The target is a NADAR domain-containing protein from Daldinia.

Target sequence: MPFTNHWRLAKSTRDDKPTKRPSAVPEPKDILYFWRPDERKHGFLSMLYPSPFRDSYFPRKVYPTAEHYLQHHKALLFGDEDTANAVLKCNDPHEARKLADGIKNFDQNIWEENRERIAHDANWHKFTAPYTPRDTLPESCKVWLSISDEALQHAKQMKEALLATDNRQIVHASPLDFIWGNGYWWRISWEKREKWGLNLLGIILMDVRDRIRREEKLKKAMESQEN

Starting nanobody, numbered sequentially along its chain: QVQLQESGGGLVQAGGSLRLSCAASGITISDYYMAWYRQTPGKQRERIAIIKPSGSAQYVDSVKGRFTISRDDAKNTMYLQMNSLIPEDTAVYYCNLILVDGDSYGEFWGRGTQVTVSS

This is the structural model for those sequences.
Amino acid sequence: MPFTNHWRLAKSTRDDKPTKRPSAVPEPKDILYFWRPDERKHGFLSMLYPSPFRDSYFPRKVYPTAEHYLQHHKALLFGDEDTANAVLKCNDPHEARKLADGIKNFDQNIWEENRERIAHDANWHKFTAPYTPRDTLPESCKVWLSISDEALQHAKQMKEALLATDNRQIVHASPLDFIWGNGYWWRISWEKREKWGLNLLGIILMDVRDRIRREEKLKKAMESQEN
Amino acid sequence: QVQLQESGGGLVQAGGSLRLSCAASGITISDYYMAWYRQTPGKQRERIAIIKPSGSAQYVDSVKGRFTISRDDAKNTMYLQMNSLIPEDTAVYYCNLILVDGDSYGEFWGRGTQVTVSS
């Protein structure tokens, strides 16, 4: 019973309950919605987007996507090394996500206390590795920095793409996730804005964008001092 | 034809429990995300829980720790166990099945079941 391309919008749940009054407040043009990694304009913001990167501390570890980083470190948080290793062996970030649903000794409170830090690190490396300035790298990692021209070009493209979102509010418009996303498909997100989920991924992406700007401004200031 | 049928609603005193069921026909639920929504009069319908095919779930803060979403794929049924009910939980509860295939997005909805929590 595959269910592809044959489904339509569900029947109206109730005709006697109008679901809309278009919002009296116009939707701001500065909201950026994204969901799936294959979206042409902003799919690169998805944790599932294929954007290999290295850990700034352990450059021998390569993560095919930010999702792999997140799920690997989620497993390590709970001491489930078997799951952590299995996540790094798979190529499909959907499989990595499925493996992580089985992490041993999982505790929701501990995860909630750590998930934003881990996701921030994942996205920091995704958008800046191996671009991370040497001042921010531990001394133990510096001997391992072998930066190919290809790796440098990839890191520049990802960083530049994130900075091109300017100061727009970034919203992960996933109807499947109201923790990392806002819980709604982009077409209805503004209408439902008072019921949005946490949008943790959107918030983290904006924080990473701002951090990149701060570090570049500091780097330029230091270079001017040296002249 | 895809149908979702909720059952198990009713009147219950504060502090009580109810278990809602959502039986699906015309579709096998095993590969799909499913959700519970609720709607109070005069307010927009809100998602309160969602469950993956794997059985992993998310909850809004207002029900976290009191409600448990689950699925039994062999019975083609989703459940919502509601404990420690409070009058603010009074609403029509809707079953929702979510279809995602490439760029395509759709939903199936049940007709709803009333839950009323008295003080």

All structures and binding effects here are computed predictions, not experimental measurements.

## Round 1

Problem: The binder's Asp103 in CDR3 sits near the like-charged target Asp38, and its Phe108 grazes target Ala10. Would Asp103→Gly with Phe108→Tyr hurt its grip?

Solution: No, predicted binding holds about steady, and the starting design remains the current lead. Neither new residue makes a lasting contact, the pose shifts, and binder Leu99 leaves target Trp7. These losses may offset any relief from charge repulsion.

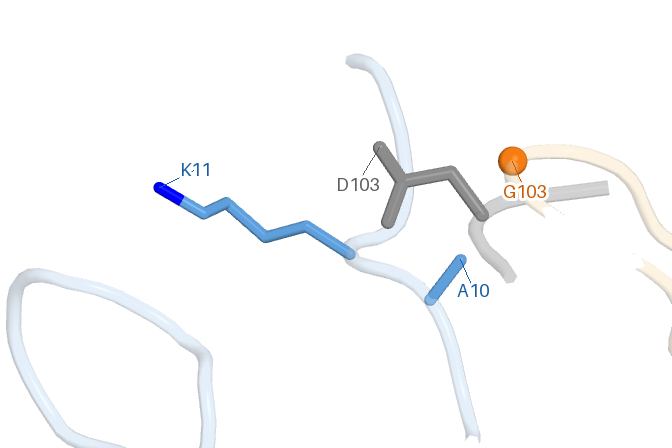
Asp103→Gly near target Ala10 and Lys11, with the old binder overlaid on the new pose (old residue gray, new orange, target blue). These views use one predicted model apiece and draw its polar contacts as dashes; some don't hold up in repeat predictions, and the text doesn't count them.

## Round 2

Problem: Binder Ser56 in CDR2 hydrogen-bonds to target Asp101, while binder Asp103 still neighbors target Asp38. Does Ser56→Val with Asp103→Gly gain or lose affinity?

Solution: It gains predicted affinity and becomes the current lead. Val56 packs against target Asp101, and Gly103 brushes target Arg36. Both added packing and reduced repulsion could contribute.

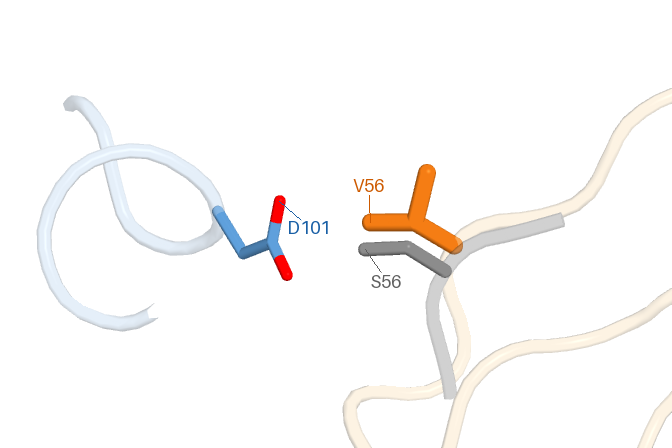
Ser56→Val beside target Asp101.

## Round 3

Problem: Binder Tyr33 in CDR1 and Val100 in CDR3 rest on target Leu176, and Val100 also meets target Trp35. Binder Ser104 has no stable partner. Are Tyr33→His, Val100→Thr and Ser104→Asp tolerated together?

Solution: No, predicted affinity falls sharply, and the variant is discarded. It cannot be placed reliably on the target, perhaps because more polar side chains suit this hydrophobic patch poorly.

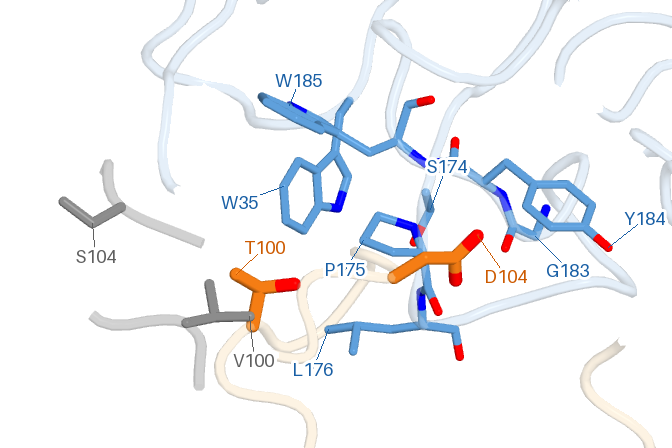
Val100→Thr and Ser104→Asp overlaid on the earlier pose, near target Trp35, Leu176 and Trp185.

## Round 4

Problem: Binder Tyr59 in CDR2 grazes target Phe178. In CDR3, Leu99 meets target Trp7, and Tyr105 lies against target Trp35, Pro175 and Trp185. Would Tyr59→Leu, Leu99→Gly and Tyr105→Leu together hurt binding?

Solution: Yes, modelled binding weakens greatly, so the current lead stays. No dependable pose emerges. All three side chains shrink, suggesting lost packing, though their effects cannot be separated.

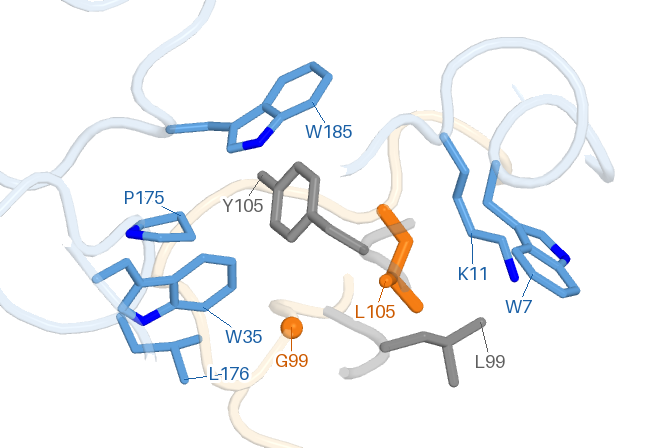
Tyr105→Leu and Leu99→Gly overlaid on the earlier pose, near target Trp7, Trp35, Pro175 and Trp185.

## Round 5

Problem: Binder Ile50 in CDR2 contacts target Leu176 and Phe178. In CDR3, Gly106 skims target Trp7 and Lys11, and Phe108 leans on that tryptophan. Does combining Ile50→Leu, Gly106→Ile and Phe108→Ser gain or lose affinity?

Solution: Neither; predicted affinity is roughly conserved, and the current lead stands. In a shifted pose, Leu50 keeps only target Leu176, while Ile106 and Ser108 have no lasting contacts. Leucine probably preserves enough hydrophobic packing, and Phe108 appears dispensable here.

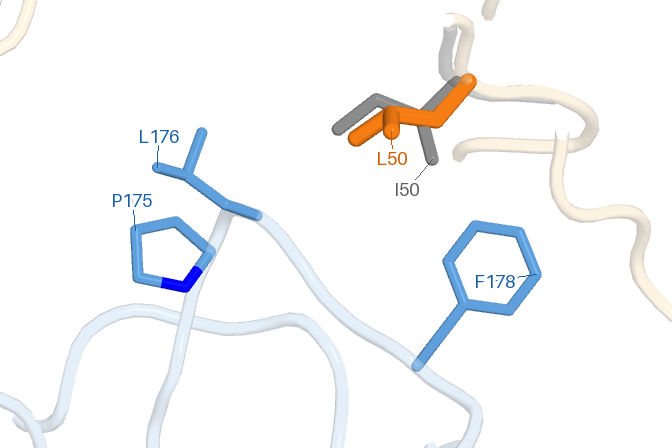
Ile50→Leu with target Pro175, Leu176 and Phe178.

## Round 6

Problem: Binder Ile98 in CDR3 presses against target Leu176. Is Ile98→Pro tolerated without loss of affinity?

Solution: No, much of the predicted affinity is lost, and Ile98 stays. The binding geometry becomes uncertain. Proline restricts the backbone and lacks an amide hydrogen, so it may distort the loop's base as well as disturb packing.

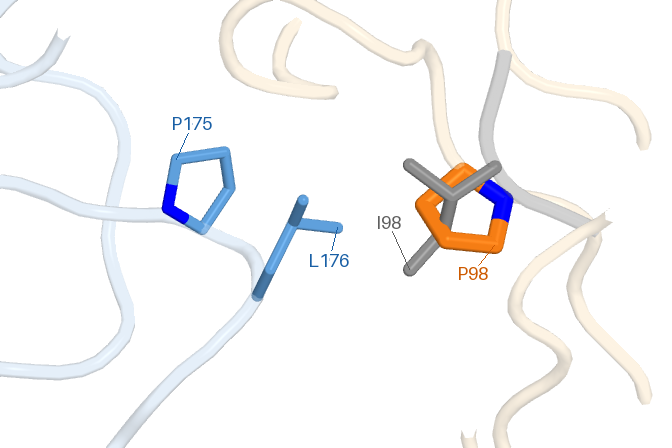
Ile98→Pro overlaid on the earlier pose, beside target Pro175 and Leu176.

## Round 7

Problem: Binder Tyr33 and Val100 share target Leu176, with Val100 also touching target Trp35. Would Tyr33→His and Val100→Thr hurt the grip if binder Ser104 is left alone?

Solution: Yes, predicted binding is far weaker, and the pair is dropped. Again there is no reliable pose, so the loss in round 3 does not require Ser104→Asp. Reduced hydrophobic contact at either or both positions is a plausible cause.

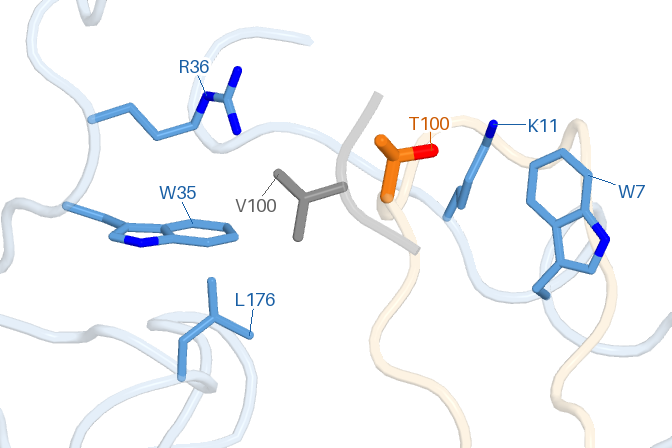
Val100→Thr overlaid on the earlier pose, near target Trp35, Arg36 and Leu176.

## Round 8

Problem: Binder Ile50 sits against target Leu176 and Phe178, and binder Phe108 against target Trp7. Does Ile50→Tyr with Phe108→Trp gain or lose affinity?

Solution: It loses predicted affinity heavily and is set aside. No convincing complex is found. Either larger side chain might crowd the interface.

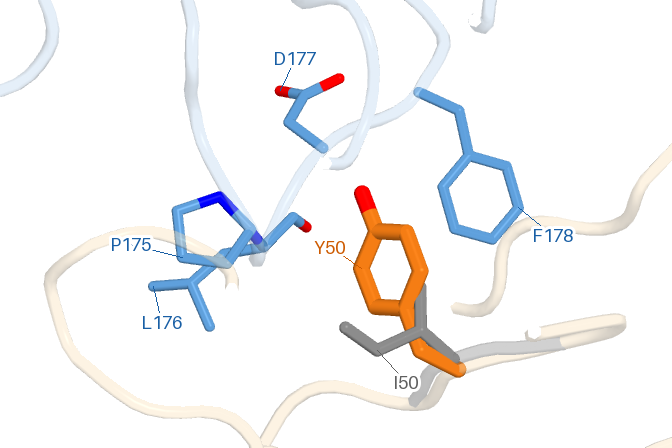
Ile50→Tyr overlaid on the earlier pose, beside target Leu176, Asp177 and Phe178.

## Round 9

Problem: Binder Ile50 spans target Leu176 and Phe178, whereas binder Ser104 lacks a regular contact. Are Ile50→Lys and Ser104→Thr tolerated together?

Solution: No, computed affinity drops steeply, and neither is kept. The pose is unresolved, but burying lysine's charge against two hydrophobic residues would probably be costly.

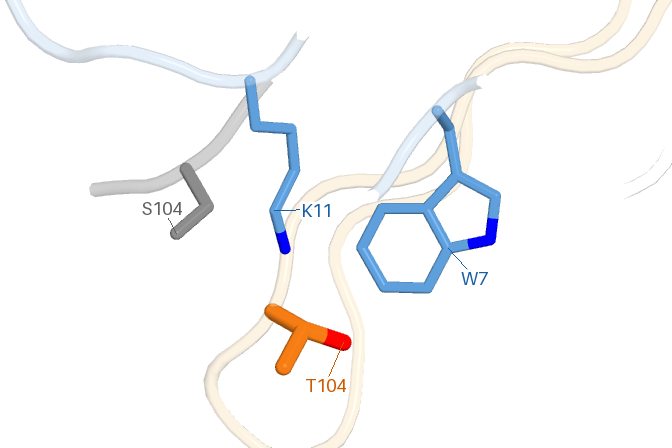
Ser104→Thr overlaid on the earlier pose, with target Trp7 and Lys11.

## Round 10

Problem: Binder Tyr105 nestles among target Trp35, Pro175 and Trp185. Would Tyr105→Leu alone hurt binding?

Solution: Yes, binding is predicted to weaken severely, so Tyr105 stays. This replacement alone leaves no trustworthy pose. A flat aromatic ring probably fits these target rings better than branched leucine does.

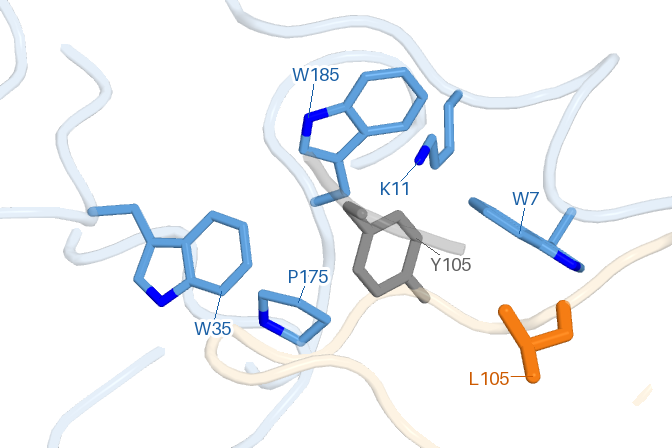
Tyr105→Leu overlaid on the earlier pose, among target Trp35, Pro175 and Trp185.

## Round 11

Problem: In CDR3, Leu99 rests on target Trp7, Gly103 brushes target Arg36, and Ser104 has no consistent partner. Does combining Leu99→Val, Gly103→Leu and Ser104→Thr gain or lose affinity?

Solution: It gains predicted affinity, and all three enter the current lead. Val99 contacts target Phe3 and Trp7, Leu103 lies along target Arg36, Asp38 and Glu39, and Thr104 grazes target Trp35 and Trp185. Leucine may help by covering more surface without aspartate's repulsion, though its effect is not isolated.

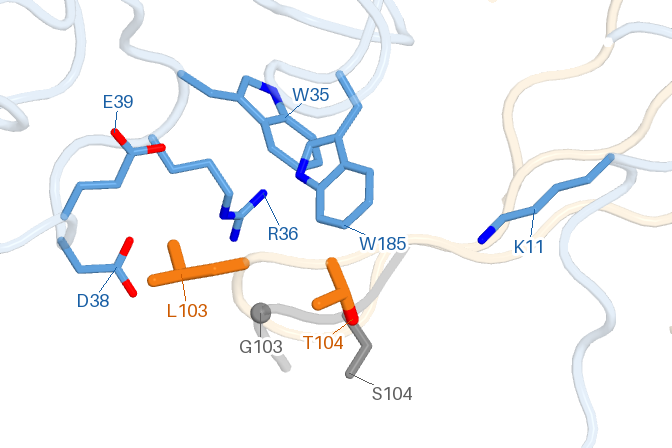
Gly103→Leu and Ser104→Thr with target Trp35, Arg36, Asp38, Glu39 and Trp185.

## Round 12

Problem: Binder Gly106 now lightly touches target Trp7 and Leu9. Is Gly106→Trp tolerated without loss of affinity?

Solution: Yes, and predicted affinity even improves, making this the current lead. The pose adjusts, and Trp106 packs against target Trp7. Its broad ring system likely supplies contact that glycine cannot.

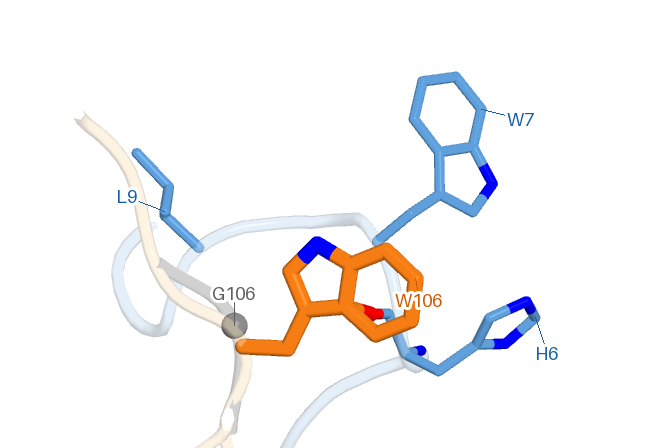
Gly106→Trp with target His6, Trp7 and Leu9.

## Round 13

Problem: Binder Ile98 and Trp106 meet target Leu176 and Trp7, respectively. Binder Leu103 contacts target Arg36, Asp38 and Glu39 and makes a backbone hydrogen bond to target Trp185. Would Ile98→Trp, Leu103→Arg and Trp106→Met together hurt the grip?

Solution: Yes, modelled binding is much weaker, and the current lead stays. Trp98 reaches target Trp35, Pro175 and Leu176, but Arg103 and Met106 hold no steady contacts. The binder shifts, pulling its Val100 off target Trp35 and Leu176. The bulky Trp98 may gain its contacts by displacing the rest of the loop.

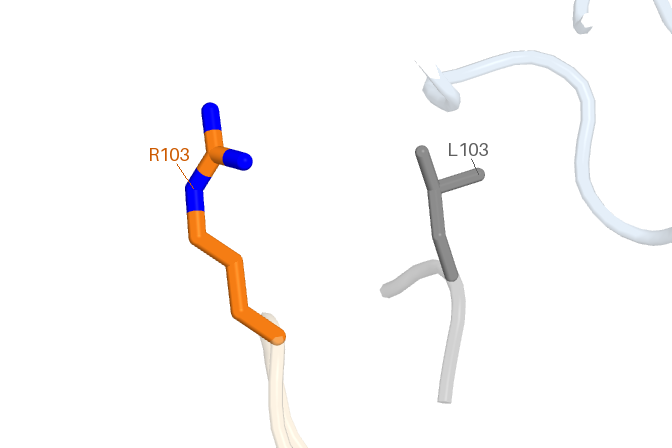
Leu103→Arg, with the old binder overlaid on the new pose and no target residue near enough to draw.

## Round 14

Problem: Binder Tyr33 rests on target Leu176, and binder Leu103 engages target Arg36, Asp38, Glu39 and Trp185. Does Tyr33→Gln with Leu103→Val gain or lose affinity?

Solution: It loses a great deal of predicted affinity and is discarded. Gln33 still touches target Leu176 and adds a hydrogen bond to its backbone, but Val103 only skims target Trp35, Arg36 and Trp185. As the pose moves, binder Ile50 leaves target Leu176, and binder Lys52 loses its salt bridge to target Asp101. These losses probably outweigh the new bond.

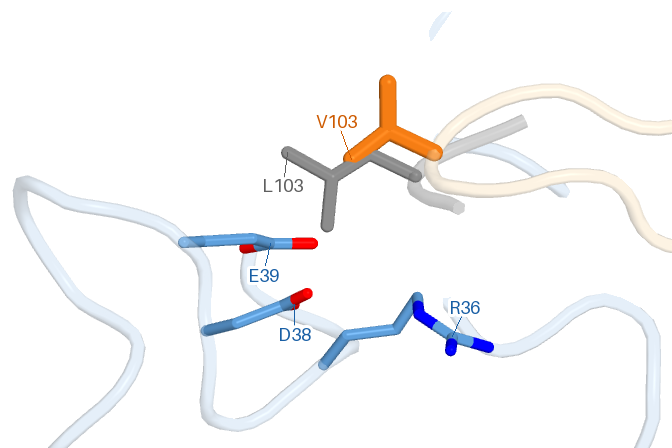
Leu103→Val with target Arg36, Asp38 and Glu39.

## Round 15

Problem: Binder Tyr105 still lies against target Trp35, Pro175 and Trp185. Is Tyr105→Ala tolerated?

Solution: No, predicted affinity falls, so tyrosine is retained. Ala105 only grazes target Trp35, the pose shifts, and binder Trp106 loses target Trp7. The tyrosine ring may therefore also help position its neighbor. The loss is milder than with leucine, but the two were made in different leads.

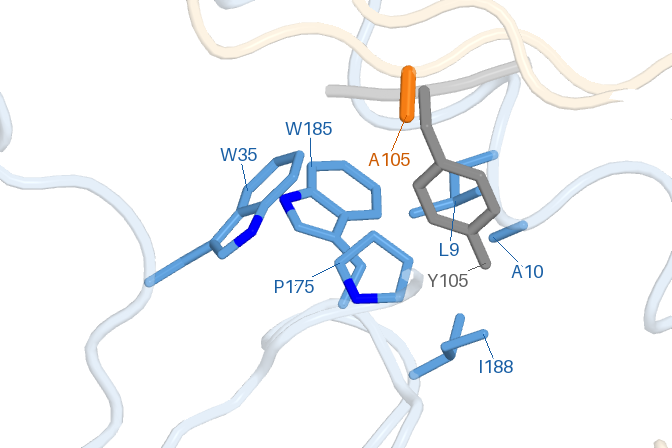
Tyr105→Ala with target Trp35, Pro175 and Trp185.

## The final design and its lessons

The best design comes from round 12 and is predicted to bind far better than the start. Overall, it carries Ser56→Val, Leu99→Val, Asp103→Leu, Ser104→Thr and Gly106→Trp.

Final sequence: QVQLQESGGGLVQAGGSLRLSCAASGITISDYYMAWYRQTPGKQRERIAIIKPSGVAQYVDSVKGRFTISRDDAKNTMYLQMNSLIPEDTAVYYCNLIVVDGLTYWEFWGRGTQVTVSS

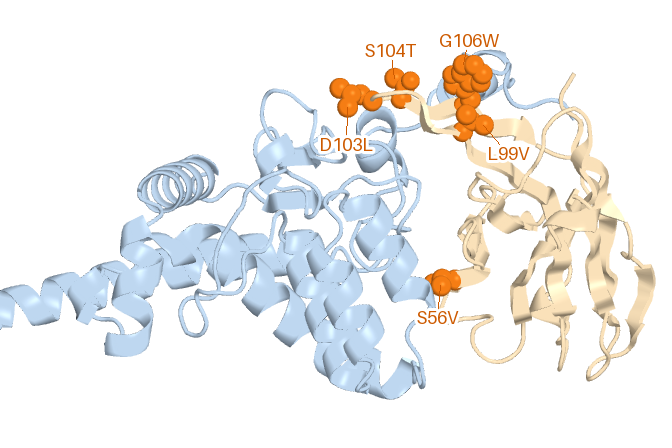
The final complex, with the target pale blue, the binder pale orange and changed side chains as orange spheres.

The predictions favor hydrophobic cover for target Leu176, supplied by binder Tyr33, Ile50, Ile98 and Val100. They also favor aromatic rings at binder position 105, against target Trp35, Pro175 and Trp185, and at 106, against target Trp7. Leucine at binder position 103 and valine at 56 appear suitable, though both arrived with other replacements.

Polar contacts, never tested directly, surround this core. Binder Glu46, Lys52 and Lys64 form salt bridges with target Lys195, Asp101 and Glu112, respectively, while binder Arg47 and Gln58 hydrogen-bond to the target loop bearing Leu176.

The predictions argue most clearly against proline at binder position 98 and against removing the ring at 105. Combined replacements also suggest avoiding charge or extra bulk at 50, extra bulk at 98, more polar residues at 33 and 100, and arginine or valine at 103.